Reading a minibinder interface on a PqqD family protein

A tryptophan on one of the target's helices offers a broad aromatic face, with charged and polar neighbours around it. The target is a PqqD family protein from Megasphaera elsdenii, and the binder is a 94-residue minibinder. Every structure and outcome here is computed, so nothing said about binding has been measured.

Target sequence: MNIVYKWMSSKKPIQLVIKCRKEGDFSIVYGKTLEICYLNKTSGLVLSLCNGKNSIADIRNYMLAHFEVEASELEDDLVNIIRDLQWKQMVVLEE

Starting binder: MSELKKKFLKILEKSFIQRVKKFLKEFKKFLKFLKEEDTGDYKAVIEYLNWLKNKMKKFWIKFLKALRDGGDLWSFSADDDGLGSGSESLKEKQ

Computed backbone of the complex, before any changes:
């Protein structure tokens, strides 16, 4: 298990997005900071699950149930996706 | 125009510095967590610092480009992508 994933897994991300629009395989996201971001399909899915009710562990379990991916690979991906979304000010992590 | 652009870039720089400080505060909490877990996993520490360093490098490159004559501010909005270290697309189960 990725130790950074372990540290963040119980936290609940909340999206800070004003508008999101799908463009084929990408999502175009508009935040309250007026930043425009392009998200790949996986990042867009993760963002859509950031509702303040799902822990990062809940998001992991949802994606394992619906997608062909190894648990360790997904945990690594979630750390990077969530951290990038935090950096872009598109999510905030609540306890 | 040039003065307005300069003022906007100063605001972006301030916001960037505050973001870095926020991530460094979280990094300190993570180090405390690692100490309590009593692991020897220095890979996660190095990876976190390298990730932050890369975000700083990307910002300064964009910032310097925007400062040039003819530089635009679009690079701060358009150059971010979701194609970082995660999978671009996952295969759905049947």

At the start, the binder's first two helices surround that tryptophan, target Trp87. Its first helix also reaches target Trp7, and its tail runs past target Phe67. Each round makes substitutions in the template, the best design so far, and is compared with it.

What does isoleucine in place of Phe33 do in the binder's first helix?

Result: A large predicted loss. Phenylalanine spans target Ile3, Lys6 and Trp7, whereas isoleucine reaches only Trp7. The shorter, branched side chain probably cannot cover this patch as a flat ring does.

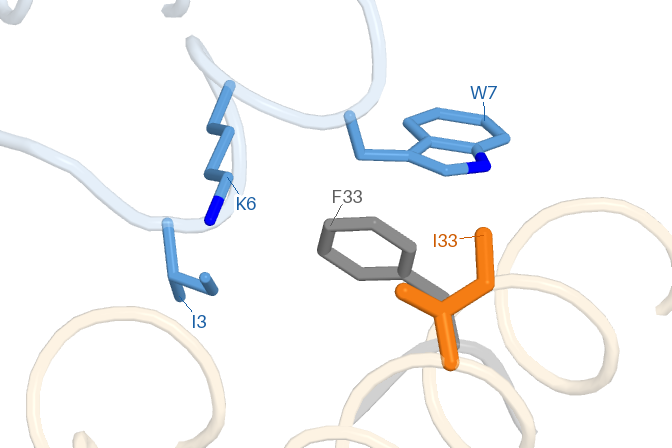
Isoleucine in place of Phe33 near target Ile3, Lys6 and Trp7, with the old side chain gray, the new one orange and target residues blue. Throughout, dashed lines are the polar contacts of just the one model drawn; only those that persist from model to model count as bonds in the text.

And leucine in place of Phe30, one turn earlier?

Result: Predicted binding is unchanged, and the template stays. Leucine lies against target Val4 and Trp7 just as phenylalanine does, suggesting that hydrophobic bulk suffices here without a ring.

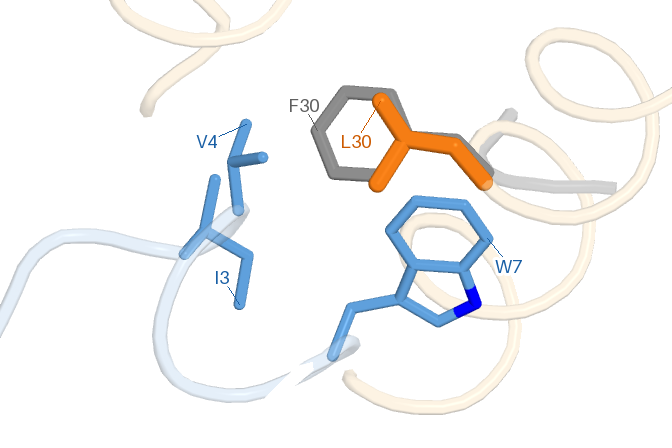
Leucine in place of Phe30, with target Ile3, Val4 and Trp7.

How does glutamine in place of Glu37 fare in the same helix?

Result: It is predicted to be harmless but is not adopted. A hydrogen bond replaces the salt bridge to target Lys6, so a neutral polar partner seems adequate.

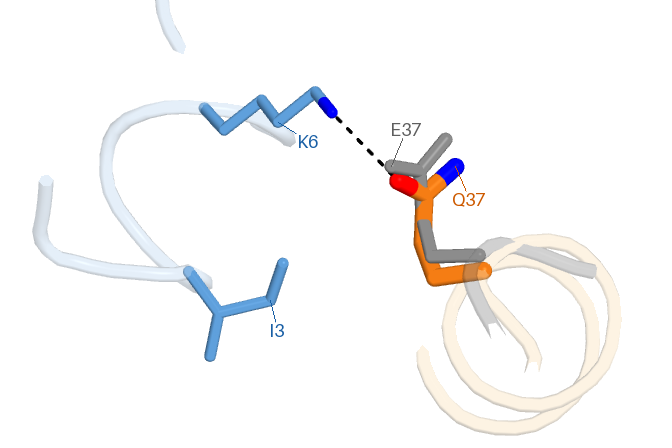
Glutamine in place of Glu37, with target Ile3 and Lys6.

What follows from methionine in place of Phe23, in the first helix, with alanine in place of the tail's Ser87?

Result: A predicted gain, and the pair enters the template. Flexible methionine keeps the ring's contacts with target Gln86 and Trp87. Alanine trades serine's hydrogen bond to target Asp77 for packing, while its backbone still bonds to target Thr42. Binder Phe59 also comes to rest on Trp87. This round cannot divide the credit between the substitutions.

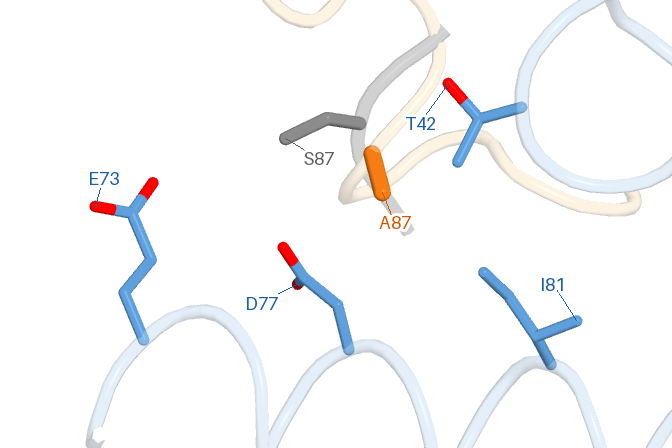
Alanine in place of Ser87, with target Thr42, Asp77 and Ile81.

What about alanine in place of Ser77, in the binder's third helix?

Result: Predicted binding is improved, and the template takes the alanine. Serine only grazes target Ile36, while alanine settles against both Ile36 and Tyr38. A methyl group plausibly suits these hydrophobic strand residues better than a hydroxyl. Elsewhere, binder Ser15 and Lys22 gain hydrogen bonds to target Glu35 and Gln89, respectively, and binder Met56 meets target Trp87.

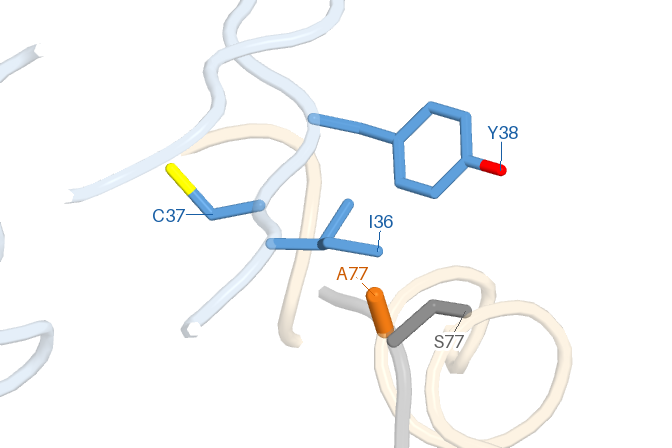
Alanine in place of Ser77, with target Ile36, Cys37 and Tyr38.

How does the tail respond to lysine in place of Asp81 and glutamate in place of Leu90?

Result: The variant underperforms in silico. Asp81's backbone bond to target Lys88 disappears, as does Leu90's packing on target Thr42, Phe67 and Val69. Neither new residue finds a lasting partner, and the binder shifts. A charge may be unwelcome on that largely nonpolar patch, or lysine may be repelled by Lys88, but the effects are not separated.

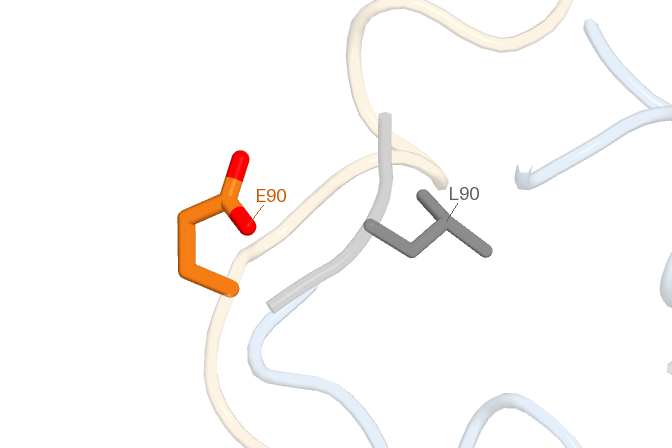
Glutamate in place of Leu90, with the old binder laid onto the new pose and no target residue close enough to draw.

What happens in the second helix with arginine in place of Met56 and alanine in place of Phe59?

Result: The pair scores far below the template. Both original residues lean on target Trp87, and the variant cannot be placed on the target with confidence. Adding charge while removing a ring may disrupt the hydrophobic wall around the tryptophan, though either substitution could be responsible.

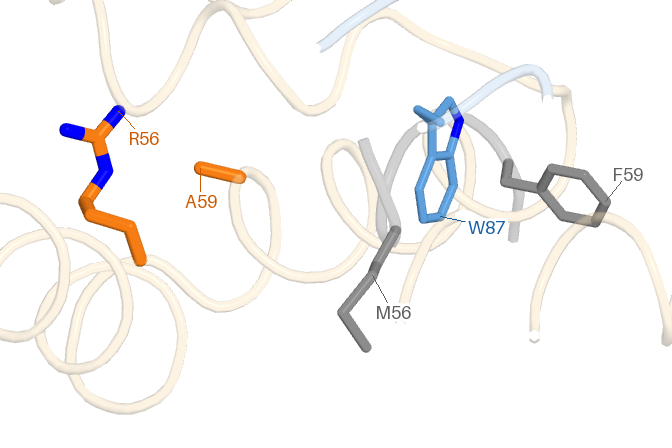
Arginine in place of Met56 and alanine in place of Phe59 beside target Trp87, with the variant laid onto the earlier pose.

What if the first helix carries phenylalanine in place of Met23 and tyrosine in place of Phe33?

Result: Predicted binding is reduced. Position 23 still touches target Gln86 and Trp87, and position 33 still covers target Ile3, Lys6 and Trp7. Other contacts rearrange, with binder Ser15 and Lys22 each losing a hydrogen bond, but the substituted residues' own contacts do not explain the drop.

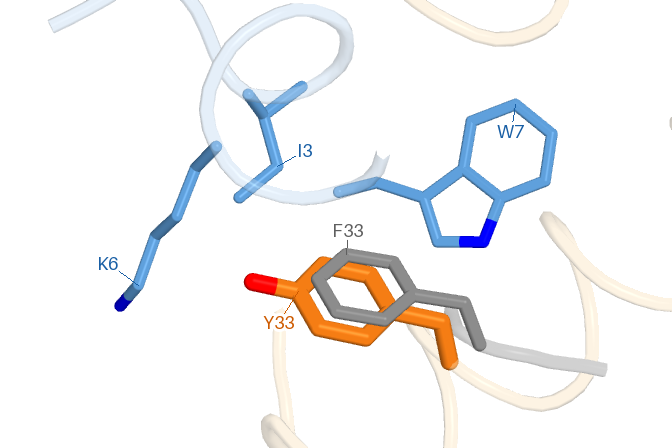
Tyrosine in place of Phe33, with target Ile3, Lys6 and Trp7.

What comes of glutamate in place of Ser15, in the first helix, with leucine in place of the tail's Lys93?

Result: The variant scores level with the template, which stays. Glutamate keeps serine's hydrogen bond to target Gln89, loses the one to Glu35 and touches Leu34. Leucine gives up lysine's bonds to the backbone of target Leu64 and His66, resting instead on Phe67 and Val69. New packing may offset the lost polar contacts.

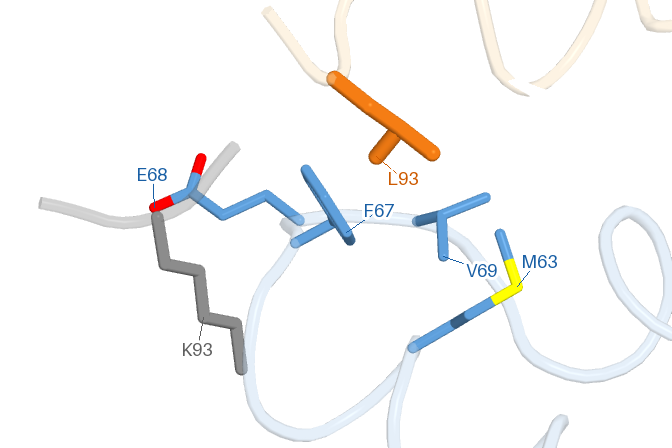
Leucine in place of Lys93 near target Phe67, Glu68 and Val69, with the old binder laid onto the new pose.

How does isoleucine in place of Leu73 affect the third helix's fit?

Result: It is predicted to be harmful. Leucine merely brushes target Leu34 and Ile36, and isoleucine holds no consistent contact. So little contact hardly explains the loss; branching next to the backbone may suit the helix less well.

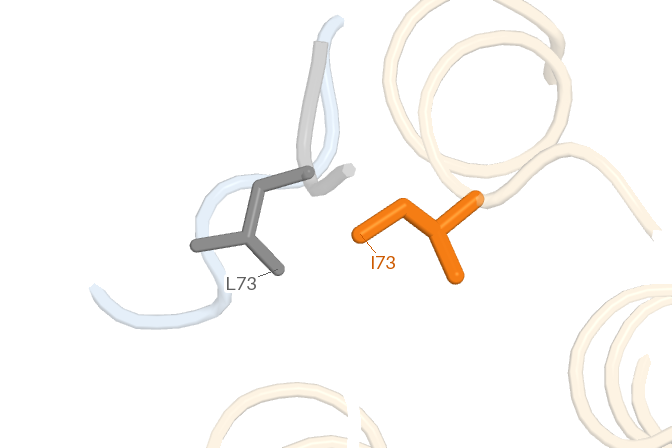
Isoleucine in place of Leu73, with the old binder laid onto the new pose and no target residue close enough to draw.

What does glutamate in place of Ser15 do alone?

Result: Predicted binding is unchanged, and serine stays. Glutamate again bonds to target Gln89 and touches Leu34, while binder Lys62 picks up a salt bridge to target Glu35. Since the outcome is the same with or without leucine at binder position 93, that substitution also looks neutral.

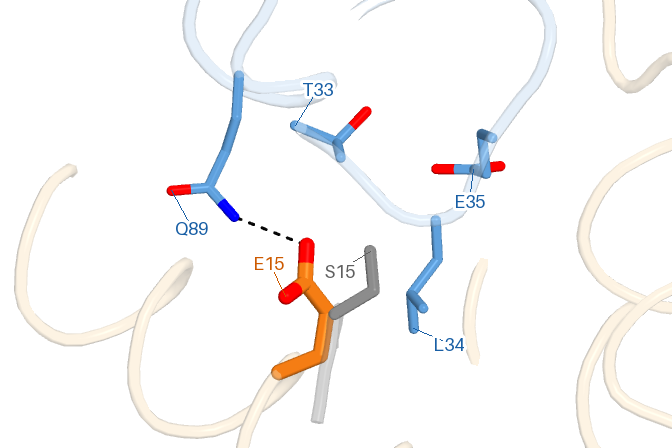
Glutamate in place of Ser15, with target Leu34, Glu35 and Gln89.

What about phenylalanine in place of Asp41 and valine in place of Gly82, both in binder loops?

Result: A large predicted loss. Asp41 only skims target Ile3, while Gly82's backbone bonds to target Lys88. No reliable arrangement of the complex emerges for the variant. Valine may forbid a backbone shape that glycine allows, but the phenylalanine cannot be ruled out as the cause.

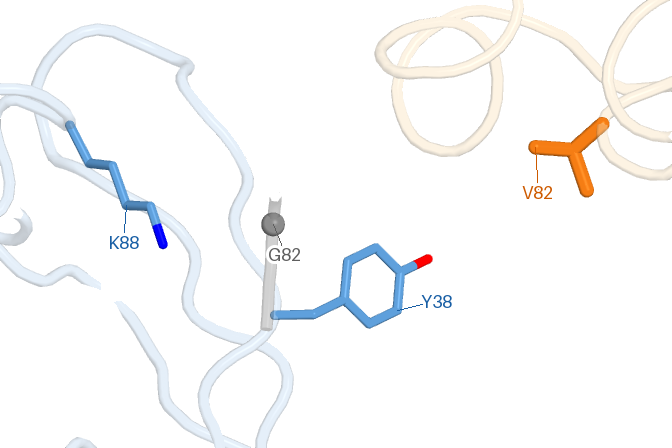
Valine in place of Gly82 near target Tyr38 and Lys88, with the variant laid onto the earlier pose.

How does alanine in place of Ser85 fare in the tail?

Result: It is predicted to be harmless and is not carried forward. Serine's hydrogen bond to target Asp84 gives way to packing on Asn80 and Asp84 and a backbone bond to target Ser43. Binder Trp51 also loses its bond to Asp84, so these particular bonds appear replaceable.

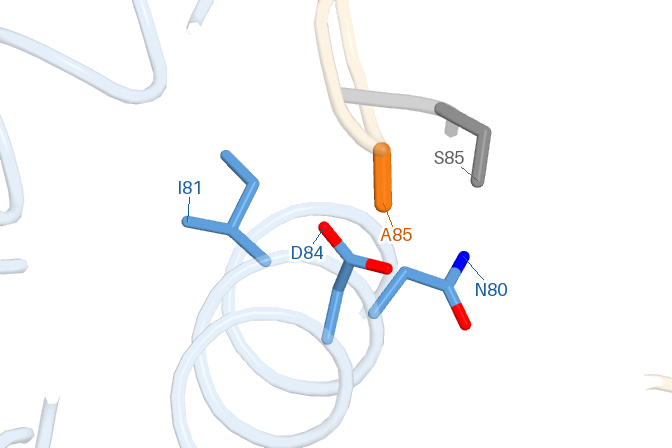
Alanine in place of Ser85, with target Asn80, Ile81 and Asp84.

And leucine in place of Lys55, in the second helix?

Result: The variant underperforms in silico. Lysine does two jobs, laying its carbon chain on target Trp87 and pairing its charge with target Asp84. Leucine does only the first, so the missing salt bridge is the likely cost.

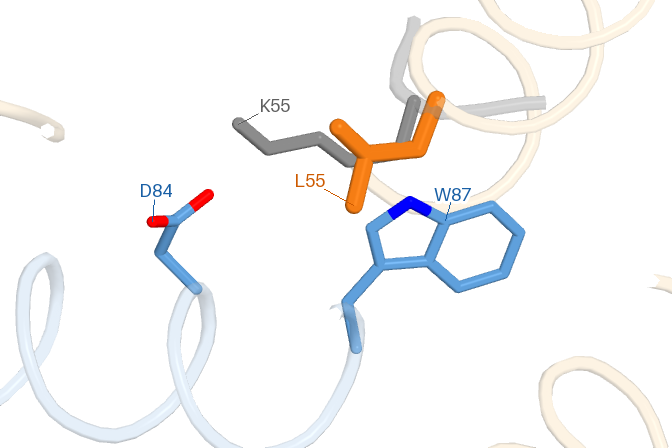
Leucine in place of Lys55, with target Asp84 and Trp87.

What does arginine in place of Lys62 do, farther along that helix?

Result: Neither a predicted gain nor a loss, so lysine stays. Neither side chain contacts the target consistently, and the positive charge is preserved, which probably leaves little to change.

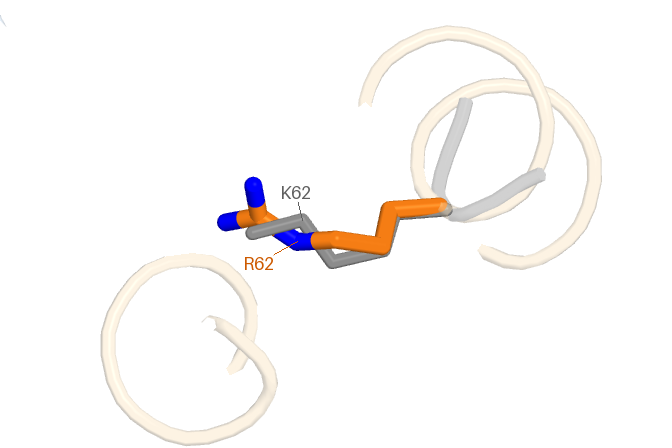
Arginine in place of Lys62, with no target residue close enough to draw.

What follows from lysine in place of Phe30, in the first helix, with isoleucine in place of Trp74, in the third?

Result: Predicted binding is sharply reduced, and the variant's position on the target is uncertain. In the template, Phe30 covers target Ile3, Val4 and Trp7, while Trp74 covers target Ile28 and Ile36. Leucine is tolerated at position 30, so the trouble could be lysine's charge, the loss of tryptophan's broad surface, or both.

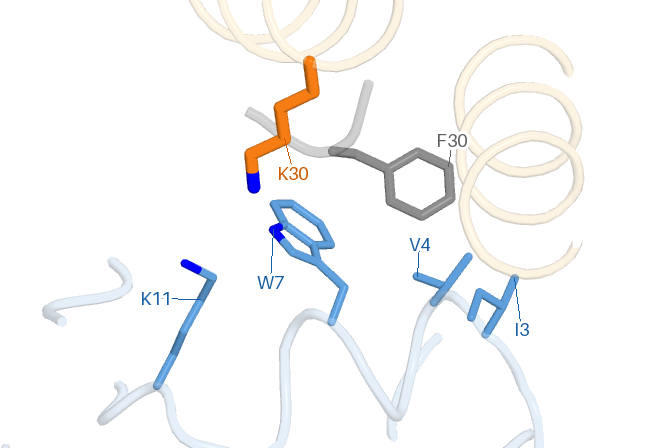
Lysine in place of Phe30 near target Ile3, Val4 and Trp7, with the variant laid onto the earlier pose.

How does the tail take leucine in place of Gly86?

Result: A predicted loss. Glycine lies in faint contact with target Asp77 and Asn80, whereas leucine packs against target Phe26 and Tyr38. Binder Leu83 already covers those rings in the template, so the added bulk may redirect the tail without filling an empty site.

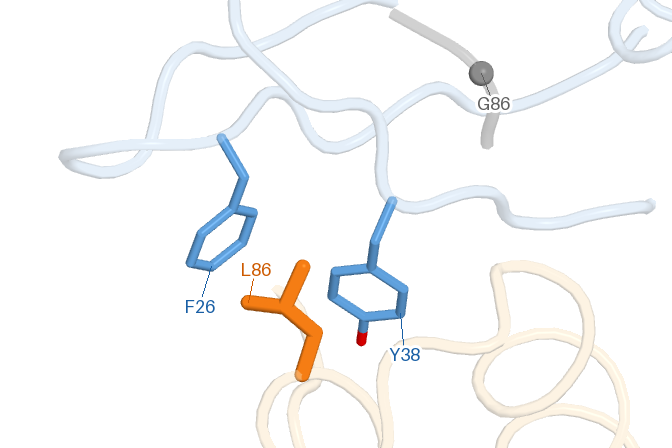
Leucine in place of Gly86 near target Phe26 and Tyr38, with the old binder laid onto the new pose.

What does tyrosine in place of Phe33 do alone?

Result: It scores about the same as the template, which stays. The ring still spans target Ile3, Lys6 and Trp7, and the hydroxyl seems tolerated. This points to phenylalanine at binder position 23 as the likelier cause of the earlier pair's loss.

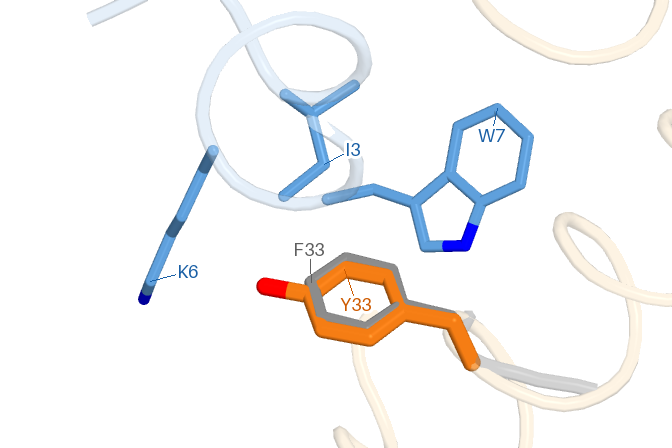
Tyrosine in place of Phe33 as a single substitution, with target Ile3, Lys6 and Trp7.

What about tryptophan in place of Arg19, in the first helix?

Result: It underperforms by a wide margin in silico. Arginine forms a salt bridge with target Glu35, bonds to the backbone of Trp87 and lies along Trp87, Lys88 and Gln89. Tryptophan bonds to the backbone of Gln86 and packs as far as Val92, but forfeits the salt bridge, and binder Met23 leaves Trp87. Its bulk apparently cannot replace arginine's charge and reach.

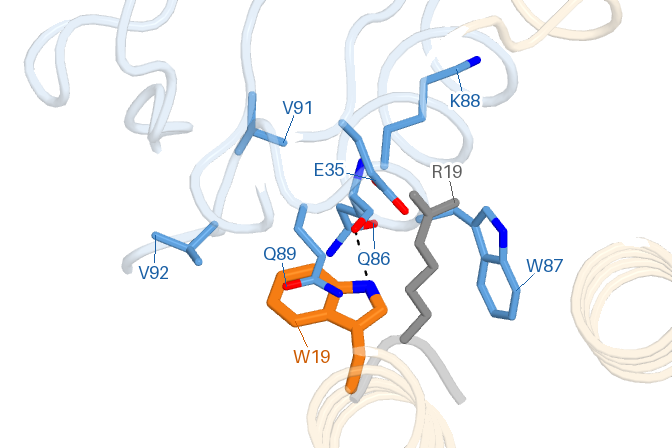
Tryptophan in place of Arg19, with target Glu35, Gln86, Trp87 and Gln89.

The best design overall carries methionine in place of Phe23, alanine in place of Ser77 and alanine in place of Ser87. It outperforms the start in silico, and its interface is predicted with confidence.

Final binder: MSELKKKFLKILEKSFIQRVKKMLKEFKKFLKFLKEEDTGDYKAVIEYLNWLKNKMKKFWIKFLKALRDGGDLWSFAADDDGLGSGAESLKEKQ

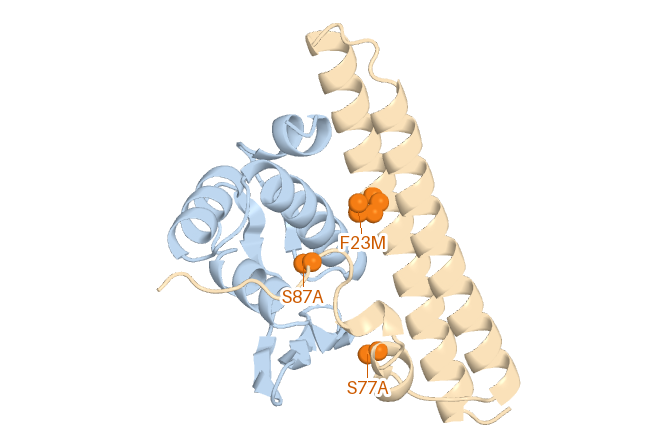
The whole final complex, with the target pale blue, the binder pale orange and side chains that differ from the start as orange spheres.

What, then, does this target want? The predictions favor enclosing target Trp87 with hydrophobic side chains, including binder Met23, Met56 and Phe59, flanked by long positive ones: Arg19 for target Glu35 and Lys55 for target Asp84. Near target Trp7, they favor an aromatic ring at binder position 33, accept phenylalanine or leucine at 30, and allow glutamate or glutamine at 37. Against the target's strands, they favor a small nonpolar residue at binder position 77, with Leu73 retained. On evidence from paired substitutions only, they also favor keeping binder Trp74, Gly82, Ala87 and Leu90.

The predictions weigh against trading binder Arg19 or Lys55 for hydrophobic residues, putting isoleucine at 33 or 73, and adding bulk at 86. Charges on the hydrophobic contact positions are also suspect, though they appear only alongside other substitutions.